The target is a TIGR03792 family protein from Cyanobacteriota.

Target sequence: MVIEWLTFEMAPEHRERFIQADTEIWTAALSQYSGFVSKEIWIDPARENQVTAVIRWSTREAWKSIPGDALEPVAQRFNQALEFDYEMVESREFQVRRFPTTT

Starting nanobody, numbered sequentially along its chain: QWQLVESGGGLVQAGGSLRLSCTASGFTFSSYNMGWYRQTAGNEREWVAWIWSLGSTRYADSVKGRFTISRDNAKNTVYLQMNSLKPEDTAVYYCAAGWHWYVGLGAVDYWGQGTPVTVSS

Predicted starting complex, target first:
């Protein structure tokens, strides 16, 4: 299992609209791929201008094999839905070394 | 090994034009999203323009209507046509490449060396 960790910045008043559009457009599109496991949206209460997306992929190969031709139209739909600037300020990849036990 | 080589920077008067070029090697150019960032002394690099692998474009608000990004996949080259230049456009311009579908510093996998642009008043 691989974790894709993405941090975005935008004006604080746009944060909720960003999260809504991300769910409706990106998460909806990615959830159709068999390698997609889950996605969470995190906020840091001390950083009102940031949103973090945490995406779980079954394997790196399943994640990286998604064709660019399939995803570019999704990116365009997402950017057209947002009438404000945002940018991705950090992208990280993690491999899950141990899975948590269910409590 | 990957390489991004910028050219076309220089000194220009306000209201003038410049065309920047960036030639890529060492990766599959047609599979990468490409763009330009700029940096002034003491500041972070800021996004200017981005072009996705299929040709879609996006511009920073400060350059919309003045700058045009384009790509030539046969030549592994991305271009930035800069028109109606202002003194505020004075910066080092960096070619950038990334596979991510977003824009921003976290989306850049490969950087060029930078080409300086000076716009005199």
């Amino acid at each position: 299992m691989v974790i894709e960790w993405l941090t975005f910045e935008m004006a604080p008043e746009h944060r909720e609209r960003f999260i809504q559009a991300d769910t409706e457009i990106w998460t909806a599109a990615l959830s159709q791929y068999s390698g997609f496991v889950s996605k969470e949206i995190w906020i840091d209460p001390a950083r009102e201008n940031q949103v973090t997306a945490v995406i779980r992929w079954s394997t790196r190969e399943a994640w990286k094999s998604i064709p660019g031709d399939a995803l570019e139209p999704v990116a365009q739909r997402f950017n057209q839905a947002l009438e404000f600037d945002y940018e991705m300020v950090e992208s990280r990849e993690f491999q899950v070394r141990r899975f948590p036990t269910t409590t | 090994q990957w390489q991004l080589v910028e050219s076309g920077g220089g000194l220009v008067q306000a209201g003038g034009s410049l065309r920047l070029s960036c030639t890529a090697s060492g990766f599959t150019f047609s599979s990468y999203n490409m763009g330009w960032y700029r940096q002034t002394a003491g500041n972070e690099r800021e996004w200017v323009a981005w072009i996705w692998s299929l040709g879609s474009t996006r511009y920073a608000d400060s350059v919309k209507g003045r700058f045009t990004i384009s790509r030539d996949n046969a030549k592994n080259t991305v271009y930035l046509q800069m028109n109606s230049l202002k003194p505020e456009d004075t910066a080092v311009y960096y070619c950038a490449a990334g596979w991510h579908w977003y824009v921003g510093l976290g989306a850049v996998d490969y950087w060029g060396q930078g080409t300086p642009v000076t716009v005199s008043s």

All structures and outcomes here are computed predictions, untested by experiment.

The first step makes two edits in the binder's CDR3, L105H and A107L. L105 forms a backbone-to-backbone hydrogen bond with target M88, which A107 only grazes. For this variant, the predicted strength of binding shrinks, and the starting design is retained. The variant has no reliable placement on the target, so its contacts cannot be read, and neither edit can be blamed alone.

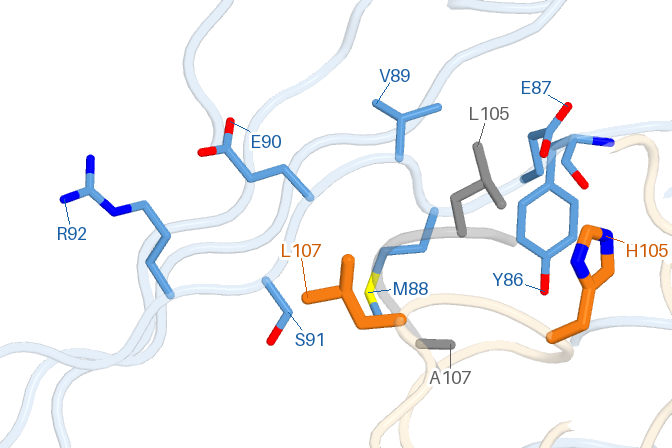
L105H and A107L overlaid on the earlier pose near target Y86 to R92, with old side chains gray, new ones orange and target residues blue. Each close-up shows one of several predicted models, with close polar atoms joined by dashes; the description keeps to bonds found in a majority of the models.

The next step pairs R58K in CDR2 with Y102E in CDR3. R58 rests against target N79 and Y86, while Y102 sits among target L6, F8, W26, F78, Y86 and M88 and hydrogen bonds to W26. Should both edits be made, recognition of the target is expected to continue about unaltered, and neither is kept. K58 touches and hydrogen bonds to target N79. E102 still touches target F8 and M88 and hydrogen bonds to W26 and Y86, and binder H100 gains a hydrogen bond to target E4. These polar contacts may make up for the lost aromatic packing.

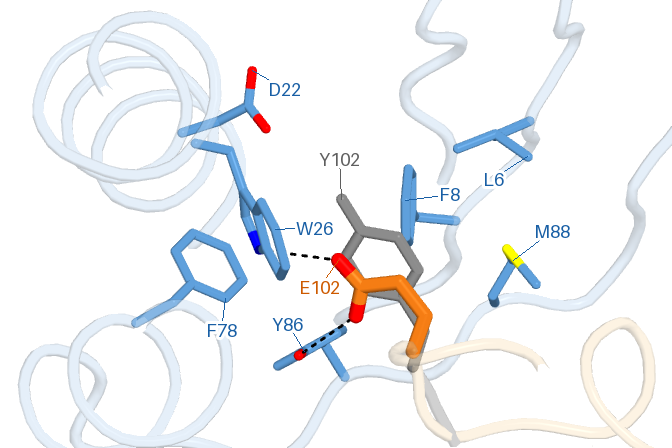
Y102E among target L6, F8, W26, F78, Y86 and M88.

G106M gives a side chain to a CDR3 glycine whose backbone hydrogen bonds to that of target M88. The modelled interaction between the target and this variant suffers severely, so glycine stays. No dependable pose emerges. With the two backbones so close, there is probably too little room for a long methionine.

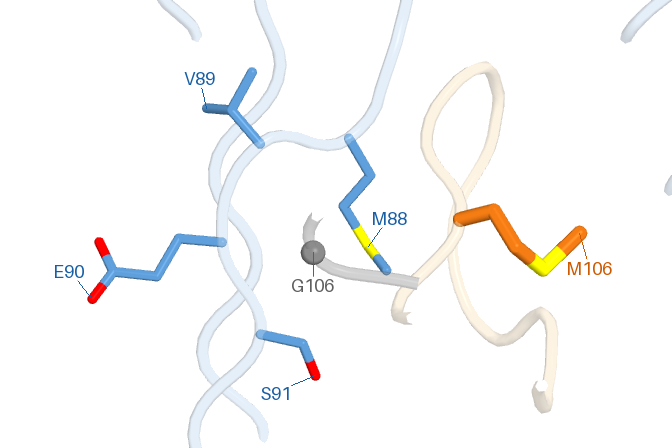
G106M overlaid on the earlier pose beside target M88, V89, E90 and S91.

In CDR2, L54R replaces a leucine that lies against D69 and E72 on a target helix and hydrogen bonds to E72 through its backbone. For the L54R variant, the computed strength of binding shrinks, and the edit is dropped. Arginine might seem suited to these acidic neighbors, but the variant cannot be placed with confidence. The fit of the leucine may matter more here than charge.

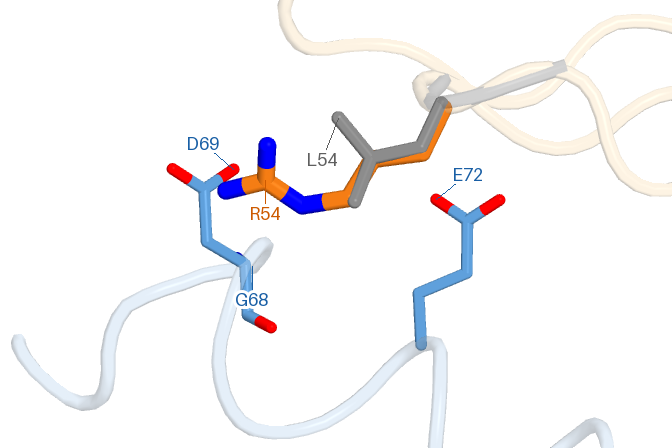
L54R superimposed on the earlier pose near target G68, D69 and E72.

V103Q alters another CDR3 residue that pairs its backbone with target M88. Should V103Q be made, recognition of the target is predicted to deteriorate, so valine remains. The variant's pose is uncertain. Valine branches near the backbone and favors an extended chain, so it may support this pairing better than a flexible glutamine.

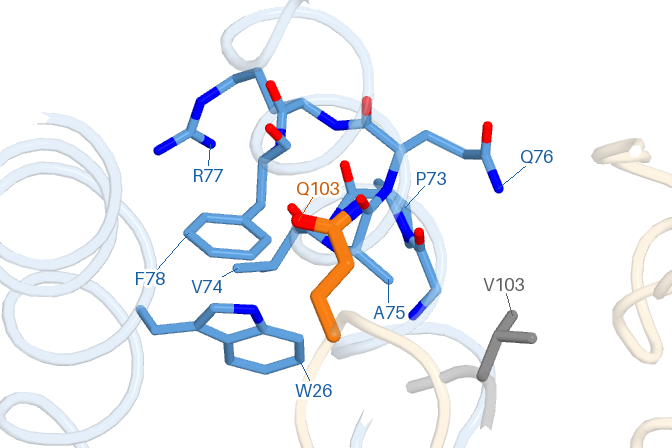
V103Q laid onto the earlier pose, with target W26 and E72 to F78.

S56Q lengthens a CDR2 serine that hydrogen bonds to target E72 and touches target Q76. The predicted interaction between the target and the S56Q variant suffers, and the edit is set aside. There is no trustworthy pose to inspect, but glutamine may carry its polar group too far out to use the space that serine occupies beside the helix.

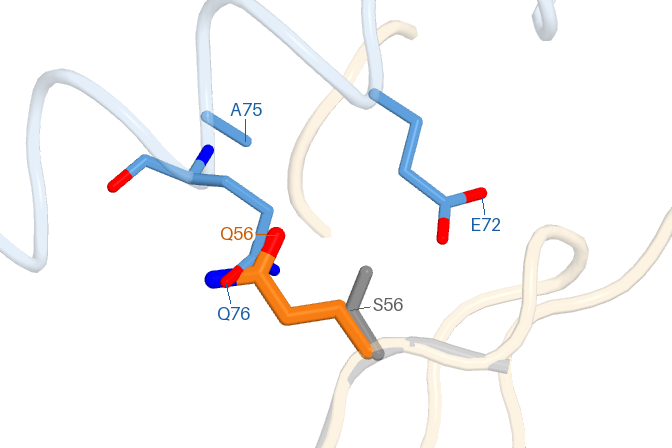
S56Q overlaid on the earlier pose beside target E72, A75 and Q76.

The following step, G104R, changes a CDR3 glycine that only brushes target E87 and M88. For this variant, the expected strength of binding shrinks, and the starting design is still the best design so far. No pose is well supported, despite the nearby acidic residue. The loop may depend on the small size of glycine or on backbone angles that other residues adopt poorly.

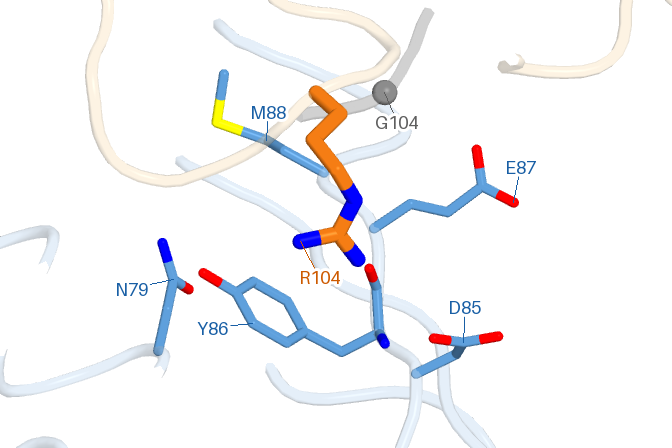
G104R superimposed on the earlier pose near target N79 and D85 to M88.

S53R replaces a CDR2 serine that hydrogen bonds to target E72. Should S53R be made, recognition of the target is predicted to improve, and this variant becomes the best design so far. R53 now has a backbone hydrogen bond with target E72, which by itself hardly explains the gain. Plausibly this position has room for a positive charge near the acidic helix while binder L54 stays in place.

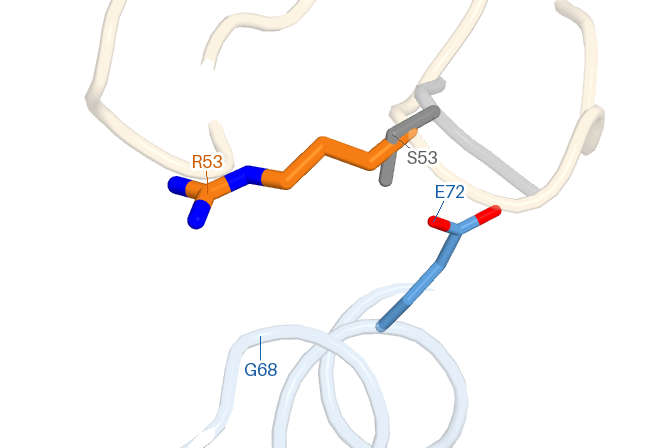
S53R beside target G68 and E72.

With R53 carried forward, L54R is tried again. The leucine still lies against target D69 and E72 and keeps its backbone hydrogen bond to E72. The computed interaction between the target and this variant suffers greatly, and leucine is retained. Again no reliable pose is found. The two results together suggest that the benefit of arginine depends on its exact position along CDR2.

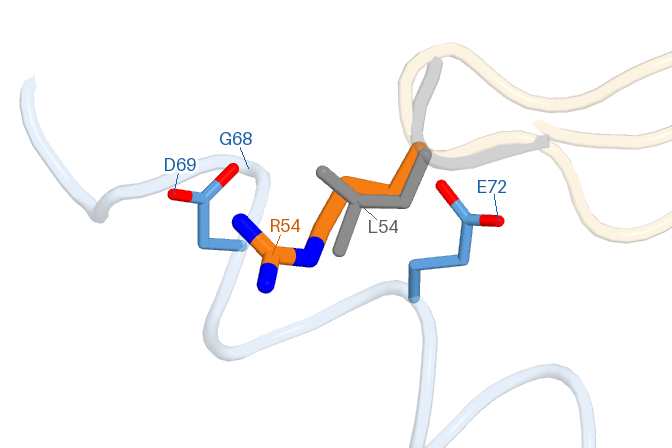
L54R overlaid on the pose of the R53 design near target G68, D69 and E72.

L54I and G106A are then made together, one at the leucine touching target D69 and E72, the other at the glycine paired with target M88. For this variant, the predicted strength of binding shrinks sharply, and the pair is dropped. A106 keeps the backbone bond and adds packing against target M88, V89 and E90. I54 touches only target E72 and loses its hydrogen bond, and binder S56 also loses its hold on E72. These losses in CDR2 may outweigh the gains, which include a salt bridge from binder R53 to target E72, although this step does not separate the edits.

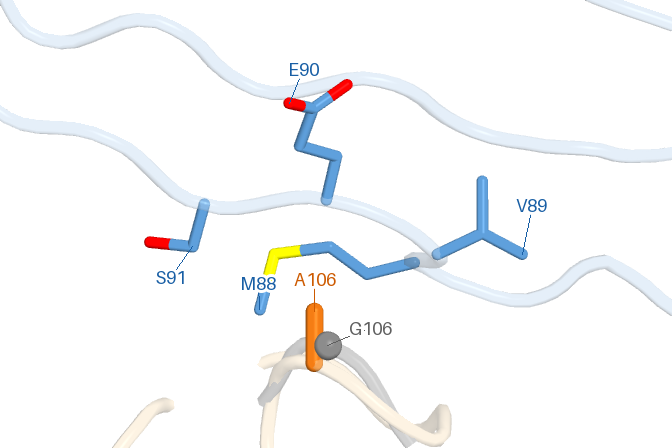
G106A beside target M88, V89, E90 and S91.

G104E puts an acidic side chain on the glycine that lightly contacts target E87 and M88. Should G104E be made, recognition of the target is expected to deteriorate greatly, so the edit is discarded. The binder takes a different pose, in which E104 has no lasting target contact. Repulsion from target E87 could contribute, but since arginine also fares poorly here, the loss of glycine is the likelier common cause.

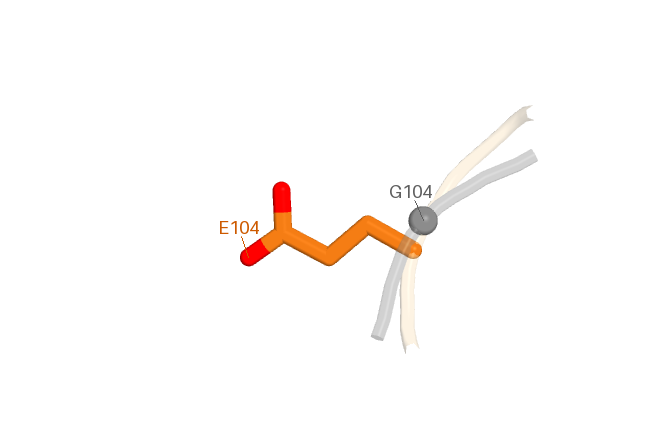
G104E with the old binder laid onto the new pose and no target residue near enough to draw.

The next step combines W52K in CDR2 with V103W. W52 leans on target E72, and V103 pairs its backbone with target M88. The modelled interaction between the target and this variant suffers heavily, and neither edit is kept. The pose is too uncertain to give contacts. Removing a broad ring from CDR2 or crowding one into CDR3 could each be responsible.

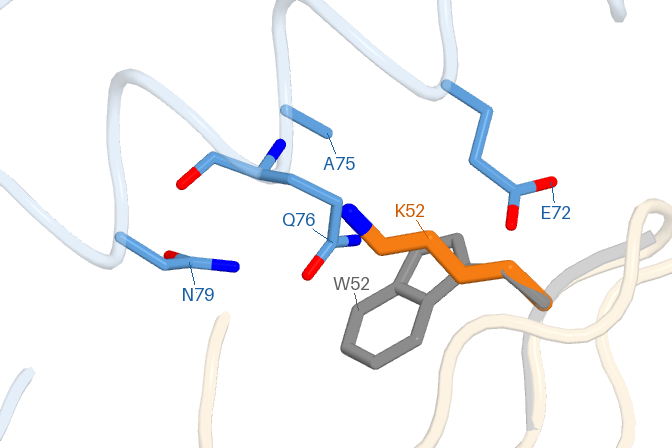
W52K overlaid on the earlier pose near target E72, A75, Q76 and N79.

W52P changes only the tryptophan that leans on target E72. For the W52P variant, the computed strength of binding shrinks steeply, and tryptophan stays. No convincing placement results. Proline both removes the aromatic surface and restricts the backbone, so it may disturb the neighboring CDR2 residues as well.

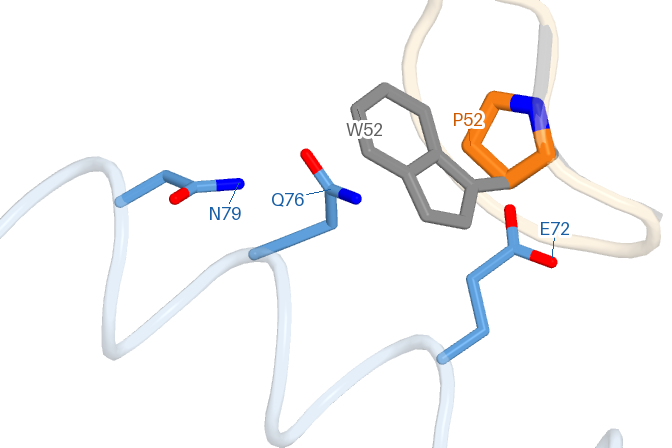
W52P superimposed on the earlier pose near target E72, Q76 and N79.

H100G removes a CDR3 side chain that hydrogen bonds to target E4 and S91 and rests on target M88. Should H100G be made, recognition of the target is predicted to deteriorate, so histidine is retained. G100 makes no persistent contact. CDR2 also adjusts, with R53 gaining a salt bridge to target D69 while R53 and S56 lose backbone hydrogen bonds to target E72. The missing histidine contacts, perhaps along with a looser loop, probably account for the decline.

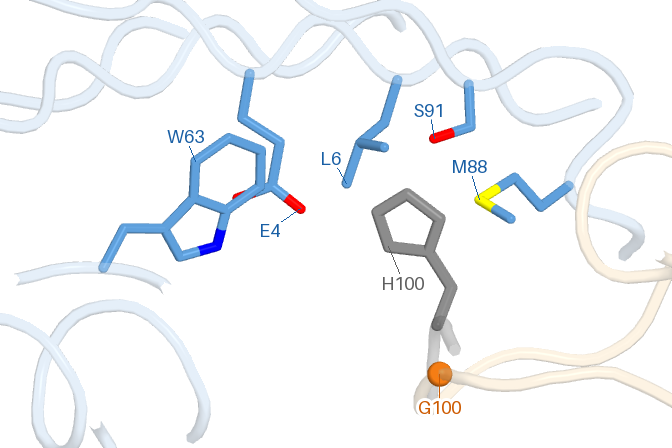
H100G with target E4, L6, W63, M88 and S91.

W101L reduces a CDR3 tryptophan nestled against target W26, G68, L71 and E72. The predicted interaction between the target and the W101L variant is essentially unaffected, and the best design so far keeps its tryptophan. L101 touches only target L71 and E72. Binder R53 gains a salt bridge to target D69, while R53 and S56 give up hydrogen bonds to target E72. A smaller hydrophobic side chain apparently supplies enough of the packing here.

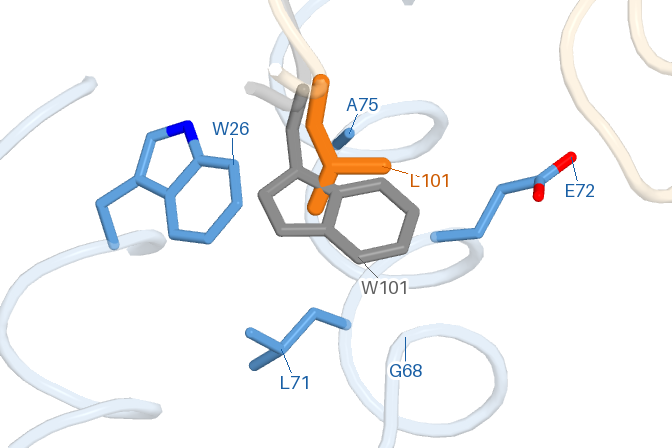
W101L among target W26, G68, L71, E72 and A75.

Y102V shortens the tyrosine that, in the best design so far, reaches target L6, F8, W26, Y86 and M88. For this variant, the expected strength of binding shrinks greatly, and the edit is rejected. No reliable pose is available. Valine is hydrophobic but probably too short for this pocket, and it lacks a polar tip. The glutamate tolerated earlier alongside R58K offers both more reach and hydrogen bonding.

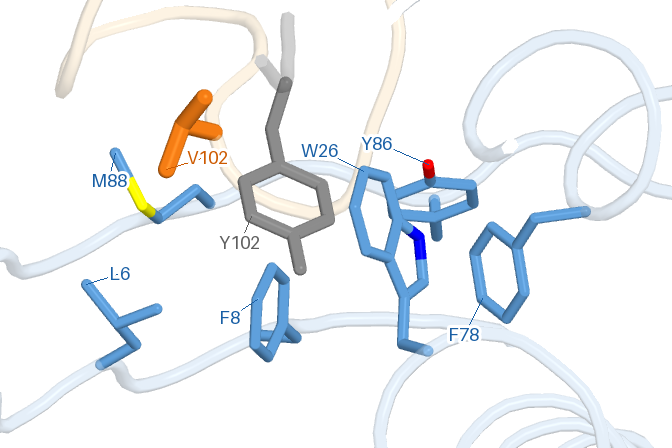
Y102V overlaid on the earlier pose among target L6, F8, W26, F78, Y86 and M88.

V108A trims a CDR3 residue that has no lasting contact with the target. Should V108A be made, recognition of the target is predicted to improve, and the edit joins S53R in the best design so far. A108 makes no steady contact either. In CDR2, W52 now touches target N79, R58 touches target Y86, and R53 forms a salt bridge with target D69, while R53 and S56 lose some contact with target E72. Similar shifts accompany H100G, so they do not explain the gain. The smaller residue may help indirectly, by letting CDR3 settle more easily.

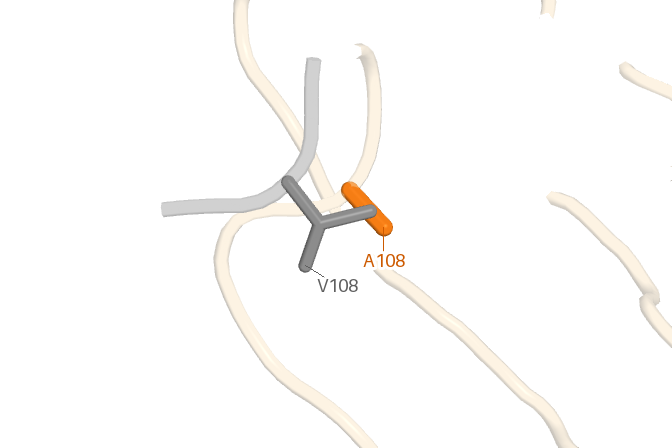
V108A, with no target residue near enough to draw.

On this background, W99E is combined with G106A. W99 in CDR3 has no persistent target contact, and G106 pairs its backbone with target M88. The modelled interaction between the target and this variant benefits, and both edits are carried forward. E99 likewise has no steady contact, while A106 keeps the backbone bond and lies against target M88, V89 and E90. A methyl group may fill space too tight for methionine. However, G106A also appears in the unfavorable pair with L54I and is never tested alone, so the credit cannot be divided between it and W99E.

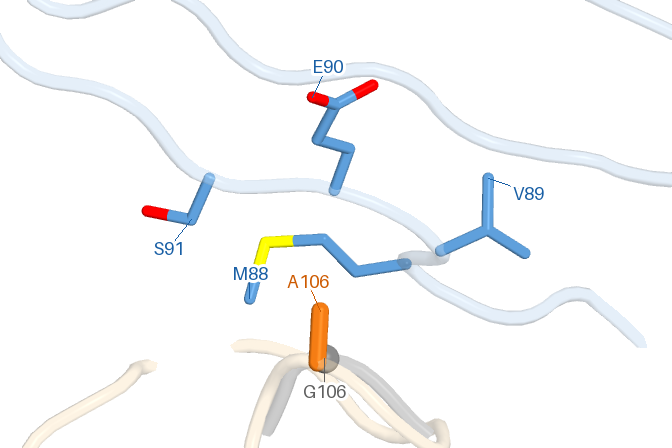
G106A, made together with W99E, beside target M88, V89, E90 and S91.

The best design overall carries S53R, W99E, G106A and V108A. It is predicted to bind far better than the starting design, and its interface is modelled with confidence.

Final sequence: QWQLVESGGGLVQAGGSLRLSCTASGFTFSSYNMGWYRQTAGNEREWVAWIWRLGSTRYADSVKGRFTISRDNAKNTVYLQMNSLKPEDTAVYYCAAGEHWYVGLAAADYWGQGTPVTVSS

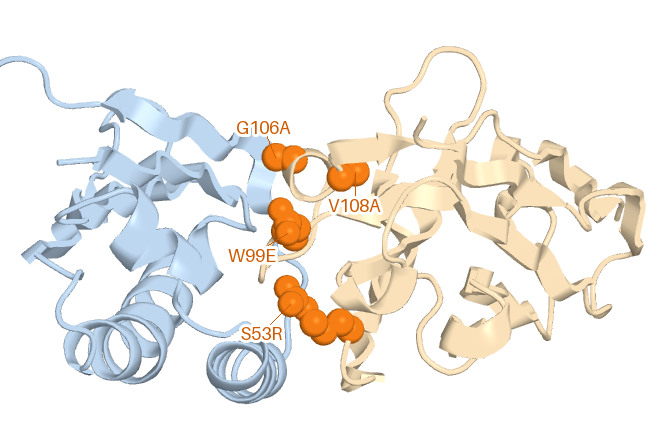
The whole final complex, with the target pale blue, the binder pale orange and the side chains that differ from the start as orange spheres.

Against this target, the predictions favor a binder that pairs CDR3 with the strand around target M88 and sets CDR2 against the helix around target E72. The strand pairing runs through the backbones of binder positions 103, 105 and 106. The preferred stretch has valine at 103, glycine at 104, leucine at 105 and a small residue at 106, and every variant that brings a long or bulky new side chain into it is predicted to bind less well.

Beside this stretch, binder position 100 does better with histidine than with glycine, and 101 accepts either tryptophan or leucine. Position 102 appears to need a side chain that reaches into the pocket lined by target F8, W26, Y86 and M88. Tyrosine serves, glutamate is tolerated in the company of R58K, and valine is to be avoided.

In CDR2, the predictions favor tryptophan at 52, arginine at 53, leucine at 54 and a small polar serine at 56, with R58 hydrogen bonding to the backbone of target N79, L82 and F84. They disfavor proline at 52 and arginine at 54, so an acidic neighbor on the target is not reason enough to add a positive charge. Away from the direct contacts, they favor alanine at binder position 108 and, together with A106, glutamate at 99.